The target is a HEPN AbiU2-like domain-containing protein from the bacterial candidate phyla.

Target sequence: MKIKTKQNMDGYLKYVVDNCKAAFDELCKTNKELVIGMSPKSNADVNHLGAMDRMIKDYLVIRVAGLFDKDTRTISFNIAFPQNQEVEKIEHEEIIKKIIENRNRFVGHSDRDYIMANNFIIPTDEICSSNLKSLLEKLEHLLFIDE

Its site is largely helical, with a hydrophobic patch at Leu34, Val35 and Ile36, polar neighbours including Lys32 and Asn47, and a second stretch from Asp125 to Ser130.

We begin with this 65-residue minibinder: MNVDLDKLSKAELKEFLKKLAKEKAEEHPDKGEALYKQLSFTSRQDLDIFSEEELKEAIRAIDAV

This is the structural model for those sequences.
Amino acid sequence: MKIKTKQNMDGYLKYVVDNCKAAFDELCKTNKELVIGMSPKSNADVNHLGAMDRMIKDYLVIRVAGLFDKDTRTISFNIAFPQNQEVEKIEHEEIIKKIIENRNRFVGHSDRDYIMANNFIIPTDEICSSNLKSLLEKLEHLLFIDE
Amino acid sequence: MNVDLDKLSKAELKEFLKKLAKEKAEEHPDKGEALYKQLSFTSRQDLDIFSEEELKEAIRAIDAV
């Protein structure tokens, strides 16, 4: 019974991590097209790429922050791997802490003081980083060795 | 351009690109709304996902604007 429940949680976590990795790869493509593609683009194309960039960043903030949820009714790495030192180490990486703060104050909630202090500029641009991909791969490895 | 990009570190390339993109955006506020948005986007990004060669390519492209 407990082994099947743990196996189901690992399966869901793999699903989320796989989707986060795919989303990160798509974010990289979108960012490189916006930065490197200096060939002429229509306003519609640039607006579309900008919207994609923001939507993918919001998705990553929501899903990655959720991987470290502590509510015992949720499925997270903290629940599936209780007191695991690697999970704790990853959760305290600077990029992960910023993602959790961003999820709590902006993406999941419209914190008035946070948004007003930033002049309506949304500070999720920092998640587009090779460090995030590396951390997702470490989480994937944890699931692999737990099989 | 006056700078030898091959002598810059990745951190220096990122800062050079962001500064150049900001300068070019300020030179062309009324010419090509799409170009302005791309330059403004570039000036604000953490460019960590880009390789040194990709950063140099972007710098050369923006410099030619």

Every structure and binding effect here is computed, not measured. Substitutions are in the binder, and the best design so far is our baseline.

## Design 1

Ala34Glu/Leu39Phe/Glu54Asp ranks far worse, with no reliable binding arrangement. In the baseline, Ala34 sits against the target's Asn43 and Val46, Leu39 touches its Met38, and Glu54 pairs with its Lys32. Crowding or a shortened salt-bridge partner could be responsible.

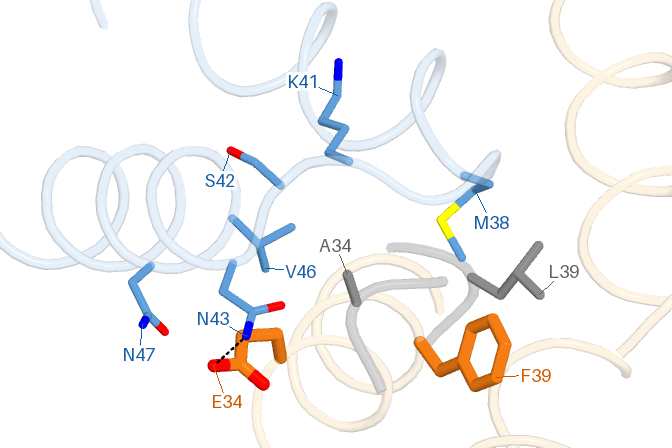
Ala34Glu and Leu39Phe near the target's Met38, Asn43 and Val46, with old side chains gray, new ones orange and target residues blue. These views use one predicted model apiece and draw its polar contacts as dashes; some don't hold up in repeat predictions, and the text doesn't count them.

## Design 2

With Glu54Lys alone, the modelled interface deteriorates sharply and the placement becomes uncertain. Reversing this charge on helix 3 removes the salt bridge to the target's Lys32 and probably introduces repulsion.

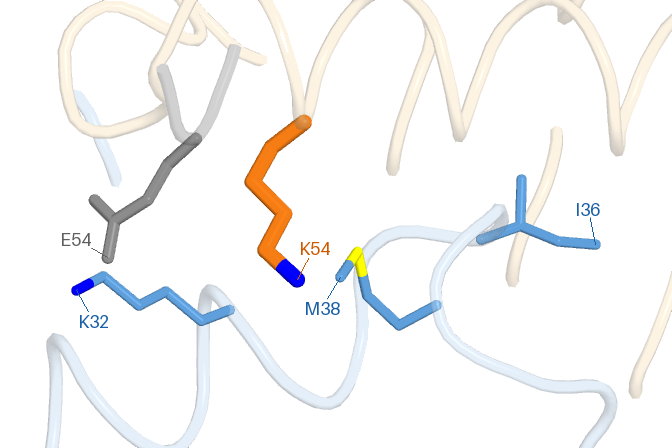
Glu54Lys beside the target's Lys32 and Ile36.

## Design 3

Asp46Met/Phe50Met/Glu57Asp comes out far behind in the prediction, without a dependable pose. Asp46 and Glu57 make little contact, whereas Phe50 covers the target's Lys32, Val35 and Ile36. Losing that ring is a plausible cause, though it is not isolated.

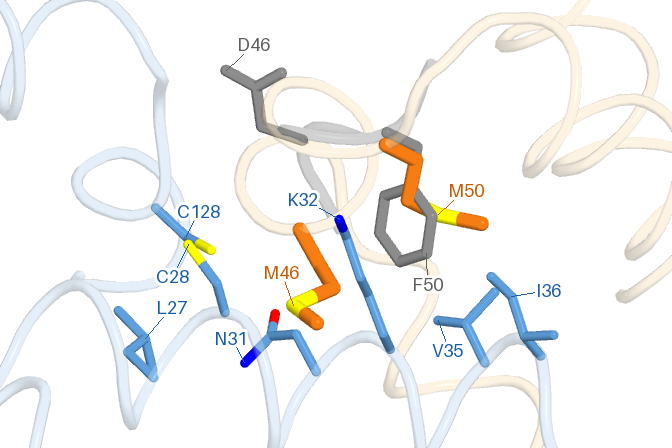
Asp46Met and Phe50Met, overlaid on the earlier pose, near the target's Cys28, Lys32 and Val35.

## Design 4

Thr42Phe is expected to hurt greatly, and no clear docking emerges. The small threonine on helix 2 rests against the target's Val35, where there may be no room for a ring.

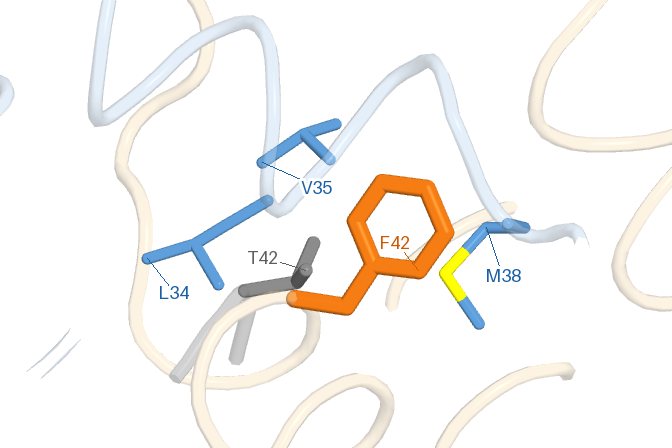
Thr42Phe by the target's Leu34, Val35 and Met38.

## Design 5

Phe41Val/Gln45Tyr/Asp48Leu ranks much worse and loses its defined position. Three sets of contacts are at stake: Phe41 against the target's Asn31, Leu34, Val35 and Asp53, Gln45 hydrogen bonding to its Lys57 and Asp125, and Asp48 bonding to its Ser130. We cannot apportion the loss.

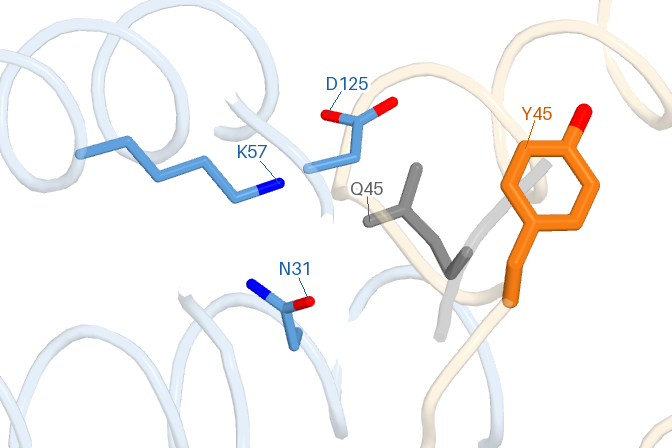
Gln45Tyr, overlaid on the earlier pose, with the target's Asn31, Lys57 and Asp125.

## Design 6

For Leu39Lys/Asp48Asn/Ile49Ala, the modelled interaction gets much weaker and the pose is unresolved. Ile49 normally nestles among the target's Cys28, Lys32, Cys128 and Ser129, so alanine may leave a cavity. The charge changes beside the target's Met38 and Ser130 could also contribute.

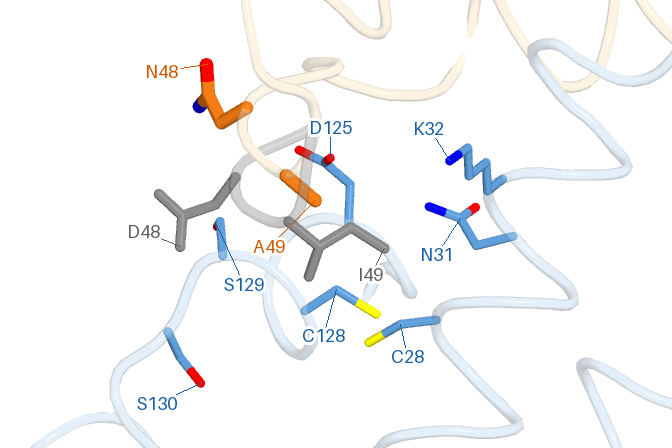
Ile49Ala and Asp48Asn near the target's Cys28, Cys128 and Ser130.

## Design 7

Phe41Ile ranks far worse, with no trustworthy placement. Isoleucine is still hydrophobic, so the target's surface around Leu34 and Val35 seems to need the reach and flat shape of the ring.

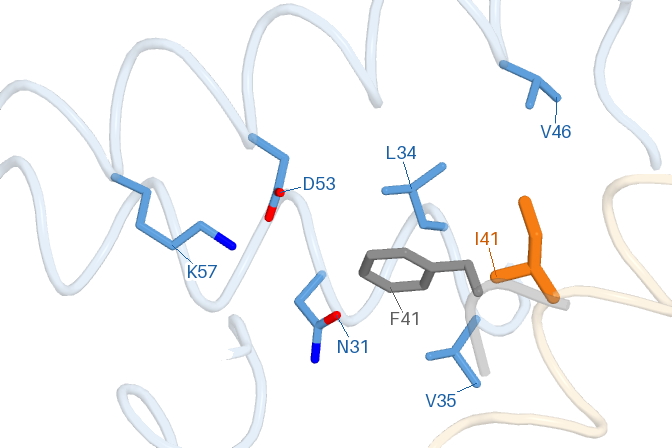
Phe41Ile among the target's Asn31, Leu34, Val35 and Asp53.

## Design 8

Lys37Arg is expected to help, and it becomes the baseline. Both side chains lie against the target's Val46 and hydrogen bond to its Asn47, so the contacts do not explain the gain. Arginine's broader guanidinium group may make that bond more favourably.

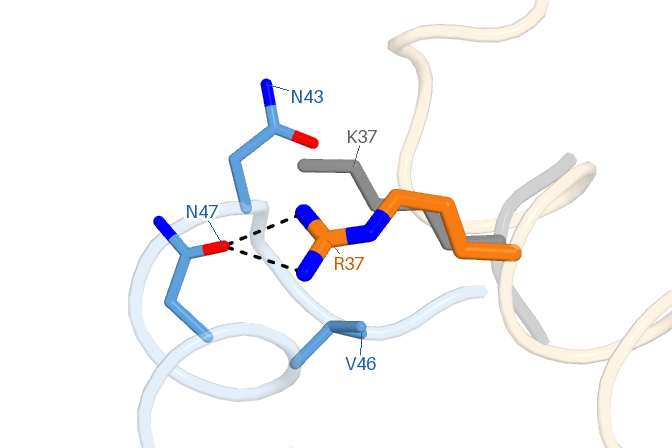
Lys37Arg beside the target's Val46 and Asn47.

## Design 9

Leu47Trp/Ile49Phe/Ala61Ile falls far behind in the prediction, leaving the docking in doubt. All three add bulk: Leu47 has no consistent contact, Ala61 lies by the target's Met38, and Ile49 occupies the pocket at its Cys28 and Cys128. Overfilling that pocket is one possibility.

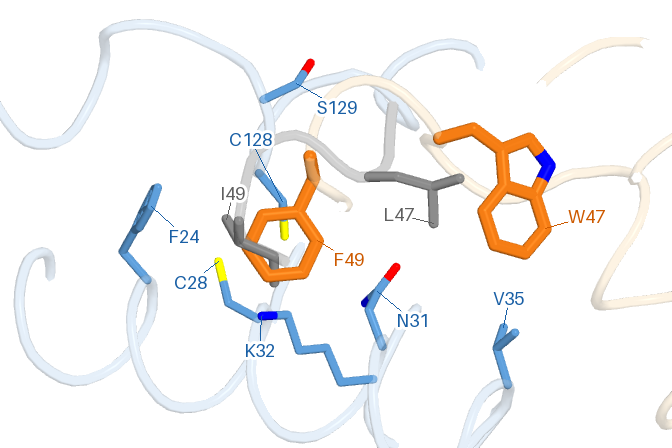
Ile49Phe and Leu47Trp near the target's Cys28, Val35 and Cys128.

## Design 10

Glu33Asp/Phe50Tyr/Ala61Phe ranks about the same, so the baseline stays. Tyr50 adds hydrogen bonds to the target's Asn31 and the backbone of its Asn31 and Lys32, and binder Gln45 also reaches Asn31. However, positions 50 and 54 lose touch with the target's Ile36, perhaps offsetting this. Position 61 trades the target's Met38 for Pro40, while 33 remains marginal.

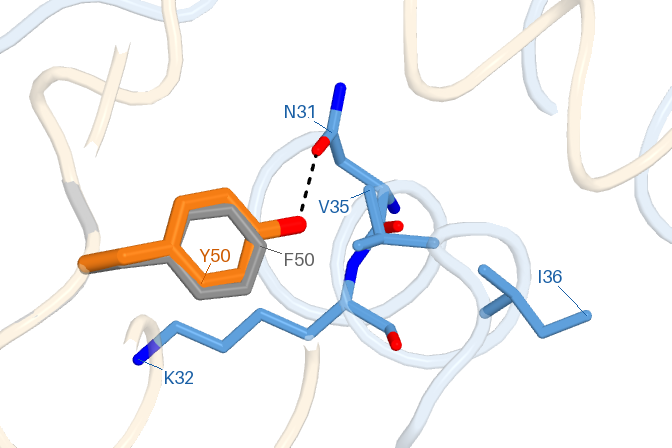
Phe50Tyr with the target's Asn31, Lys32, Val35 and Ile36.

## Design 11

With Gln38Leu/Asp46Pro/Phe50Tyr, the modelled interface improves, and we carry all three forward. Leu38 gives up a hydrogen bond to the backbone of the target's Leu34 for nonpolar contact with its Leu34, Met38 and Val46. Pro46 settles against the target's Asp125, Glu126 and Ser129, and may stiffen the binder's loop.

Tyr50 and Gln45 make the same new bonds as in design 10, and this time the Ile36 contacts survive. No substitution can take sole credit.

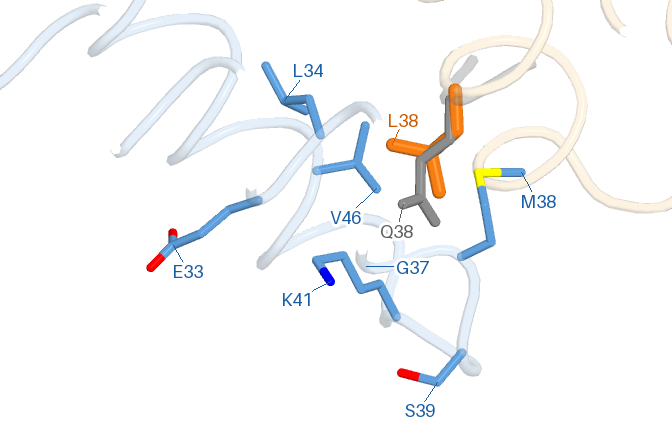
Gln38Leu among the target's Leu34, Met38 and Val46.

## Design 12

Arg37Ala/Leu38Ile/Ile62Leu is expected to hurt badly, and yields no settled complex. Alanine cannot make the side-chain bond to the target's Asn47. The two isomer swaps, both beside the target's Met38, may also disturb the fit.

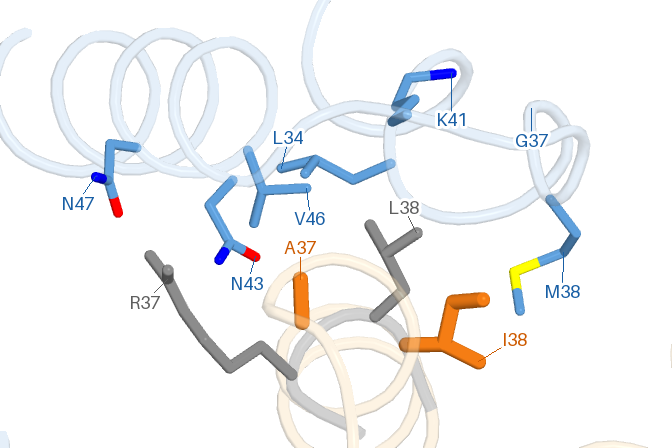
Leu38Ile and Arg37Ala, overlaid on the earlier pose, near the target's Leu34, Val46 and Asn47.

## Design 13

The modelled interaction gets far weaker with Tyr50Val/Glu54Ile/Glu57Leu, and the pose is unreliable. All three original residues touch the target's Ile36. The new ones are nonpolar but can supply neither the tyrosine's hydrogen bonds nor the salt bridge to the target's Lys32, which probably matters more.

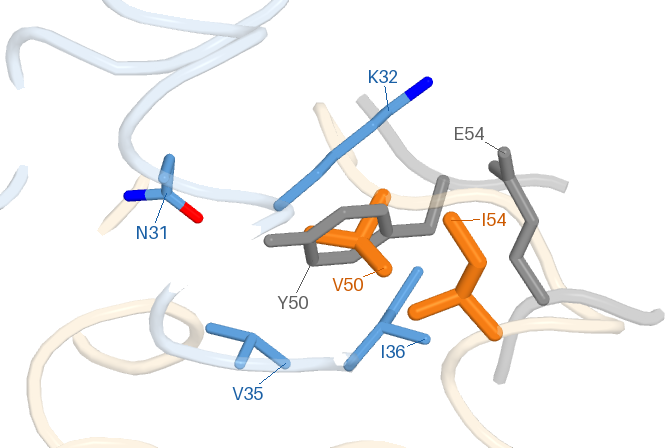
Tyr50Val and Glu54Ile, overlaid on the earlier pose, by the target's Asn31, Lys32 and Ile36.

## Design 14

Glu33Asp/Glu57Lys/Ala61Leu comes out ahead in the prediction and is our new baseline. Where Ala61 only grazed the target's Met38, leucine meets its Ile36. Binder Lys57 keeps the glutamate's contact with Ile36, and Asp33 remains peripheral.

Elsewhere, Glu54 gains packing against the target's Lys32, while Leu47 and Ile49 lose contact with its Val35 and Asn31, respectively. Better coverage of Ile36 may explain the gain, but is not tested separately.

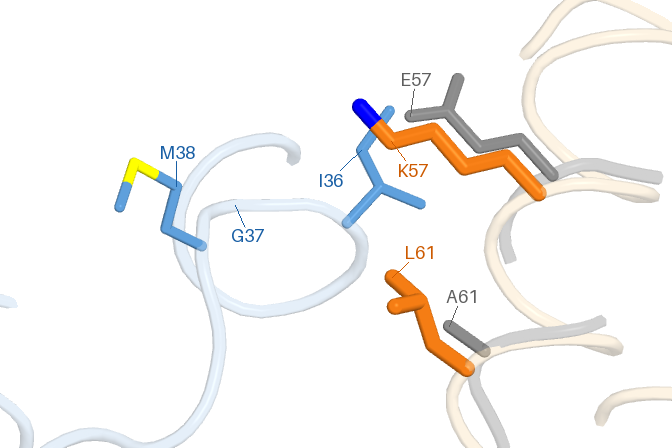
Ala61Leu and Glu57Lys beside the target's Ile36 and Met38.

## Design 15

Gln45Thr ranks far worse. Glutamine hydrogen bonds to the target's Asn31, Lys57 and Asp125, whereas threonine merely brushes the surface, and neighbouring Pro46 loses the target's Ser129. Threonine is polar too, but apparently too short to span these partners.

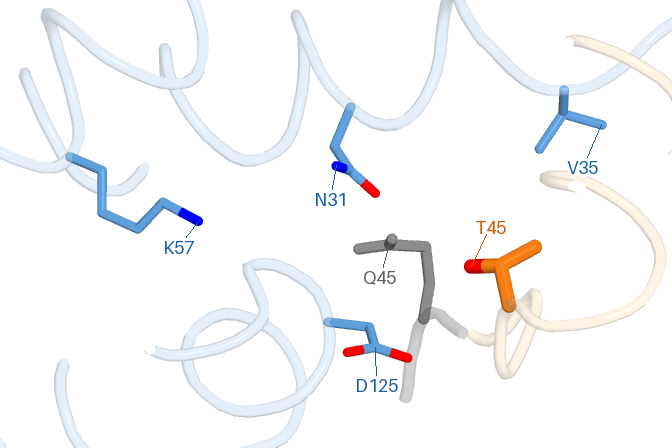
Gln45Thr between the target's Asn31, Lys57 and Asp125.

## Design 16

Under His28Phe/Gln45Thr/Ile62Val, the modelled interface deteriorates severely, with no convincing pose. Neither His28 nor Ile62 consistently touches the target in the baseline. Thr45 is the likely culprit, since it is so costly alone.

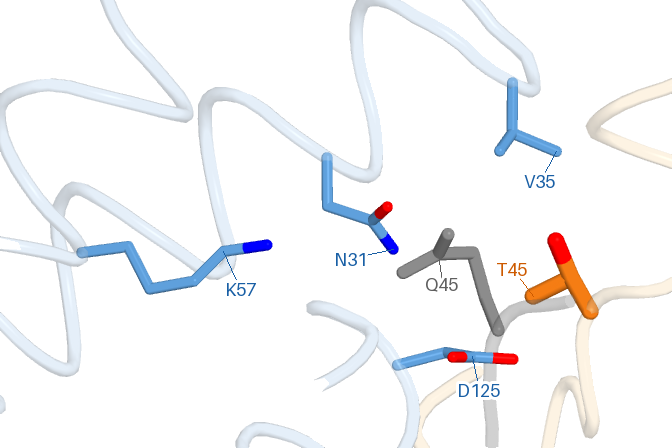
Gln45Thr with the target's Asn31, Val35, Lys57 and Asp125.

## Design 17

Phe41Tyr/Arg44Glu/Leu61Phe ends up far behind in the prediction, its placement uncertain. Arg44 forms a salt bridge with the target's Asp125, which glutamate would probably repel. The added hydroxyl near the target's Asp53 and the larger ring by its Ile36 cannot be judged separately.

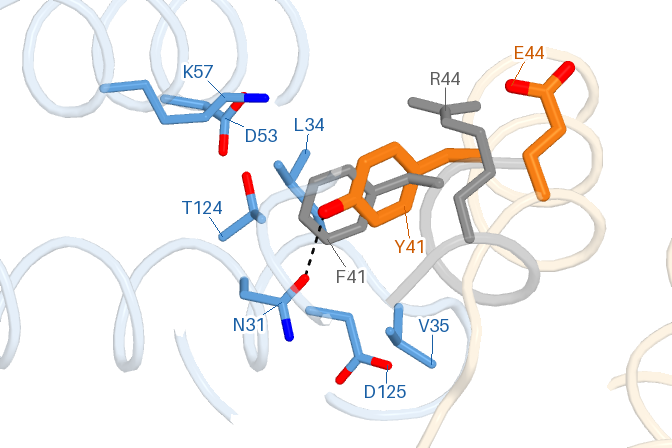
Phe41Tyr and Arg44Glu near the target's Leu34, Asp53 and Asp125.

## Design 18

Arg44Gln/Ile49Lys/Lys57Arg ranks much worse and finds no well-defined docking. Glutamine cannot keep the salt bridge to the target's Asp125, and Lys49 would put a positive charge in the cysteine-lined pocket beside its Lys32. Either seems costlier than the conservative change next to its Ile36.

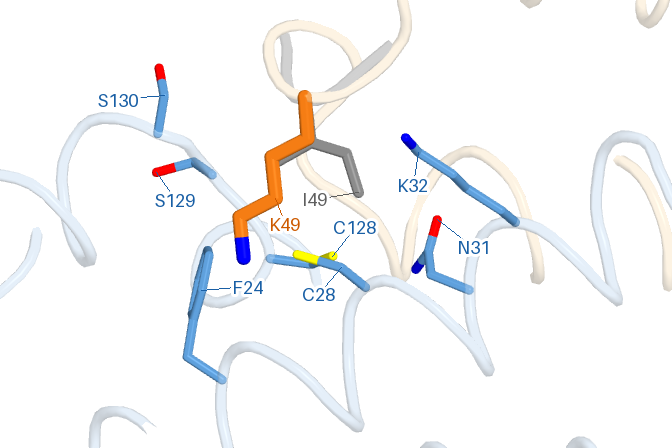
Ile49Lys, overlaid on the earlier pose, among the target's Cys28, Lys32 and Cys128.

## What the target asks of a binder

Design 14 is the best overall. It ranks far better than the start and has a confidently predicted interface, carrying Glu33Asp/Lys37Arg/Gln38Leu/Asp46Pro/Phe50Tyr/Glu57Lys/Ala61Leu.

Final sequence: MNVDLDKLSKAELKEFLKKLAKEKAEEHPDKGDALYRLLSFTSRQPLDIYSEEELKKAIRLIDAV

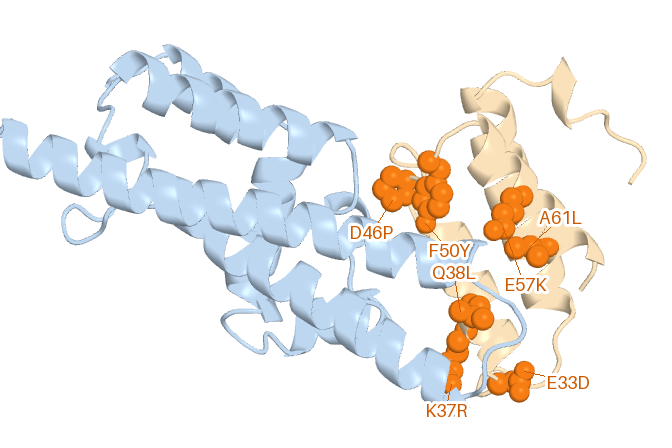
The final complex, with the target pale blue, the binder pale orange and side chains changed from the start as orange spheres.

The predictions favor a close-fitting hydrophobic centre ringed by polar side chains long enough to reach their partners. Single substitutions give the clearest guidance: phenylalanine at binder position 41 over the target's Leu34 and Val35, a small residue at 42, arginine at 37 for its Asn47, glutamine at 45 for its Asn31, Lys57 and Asp125, and glutamate at 54 opposite its Lys32.

With less certainty, because they were changed in groups, the predictions also favor binder Leu38, Pro46, Tyr50 and Leu61, along with Ile49 in the cysteine pocket, Asp48 at the target's Ser130 and Arg44 at its Asp125. Avoid bulk at 42, shorter side chains at 41 and 45, and charges that match those of the facing target residues.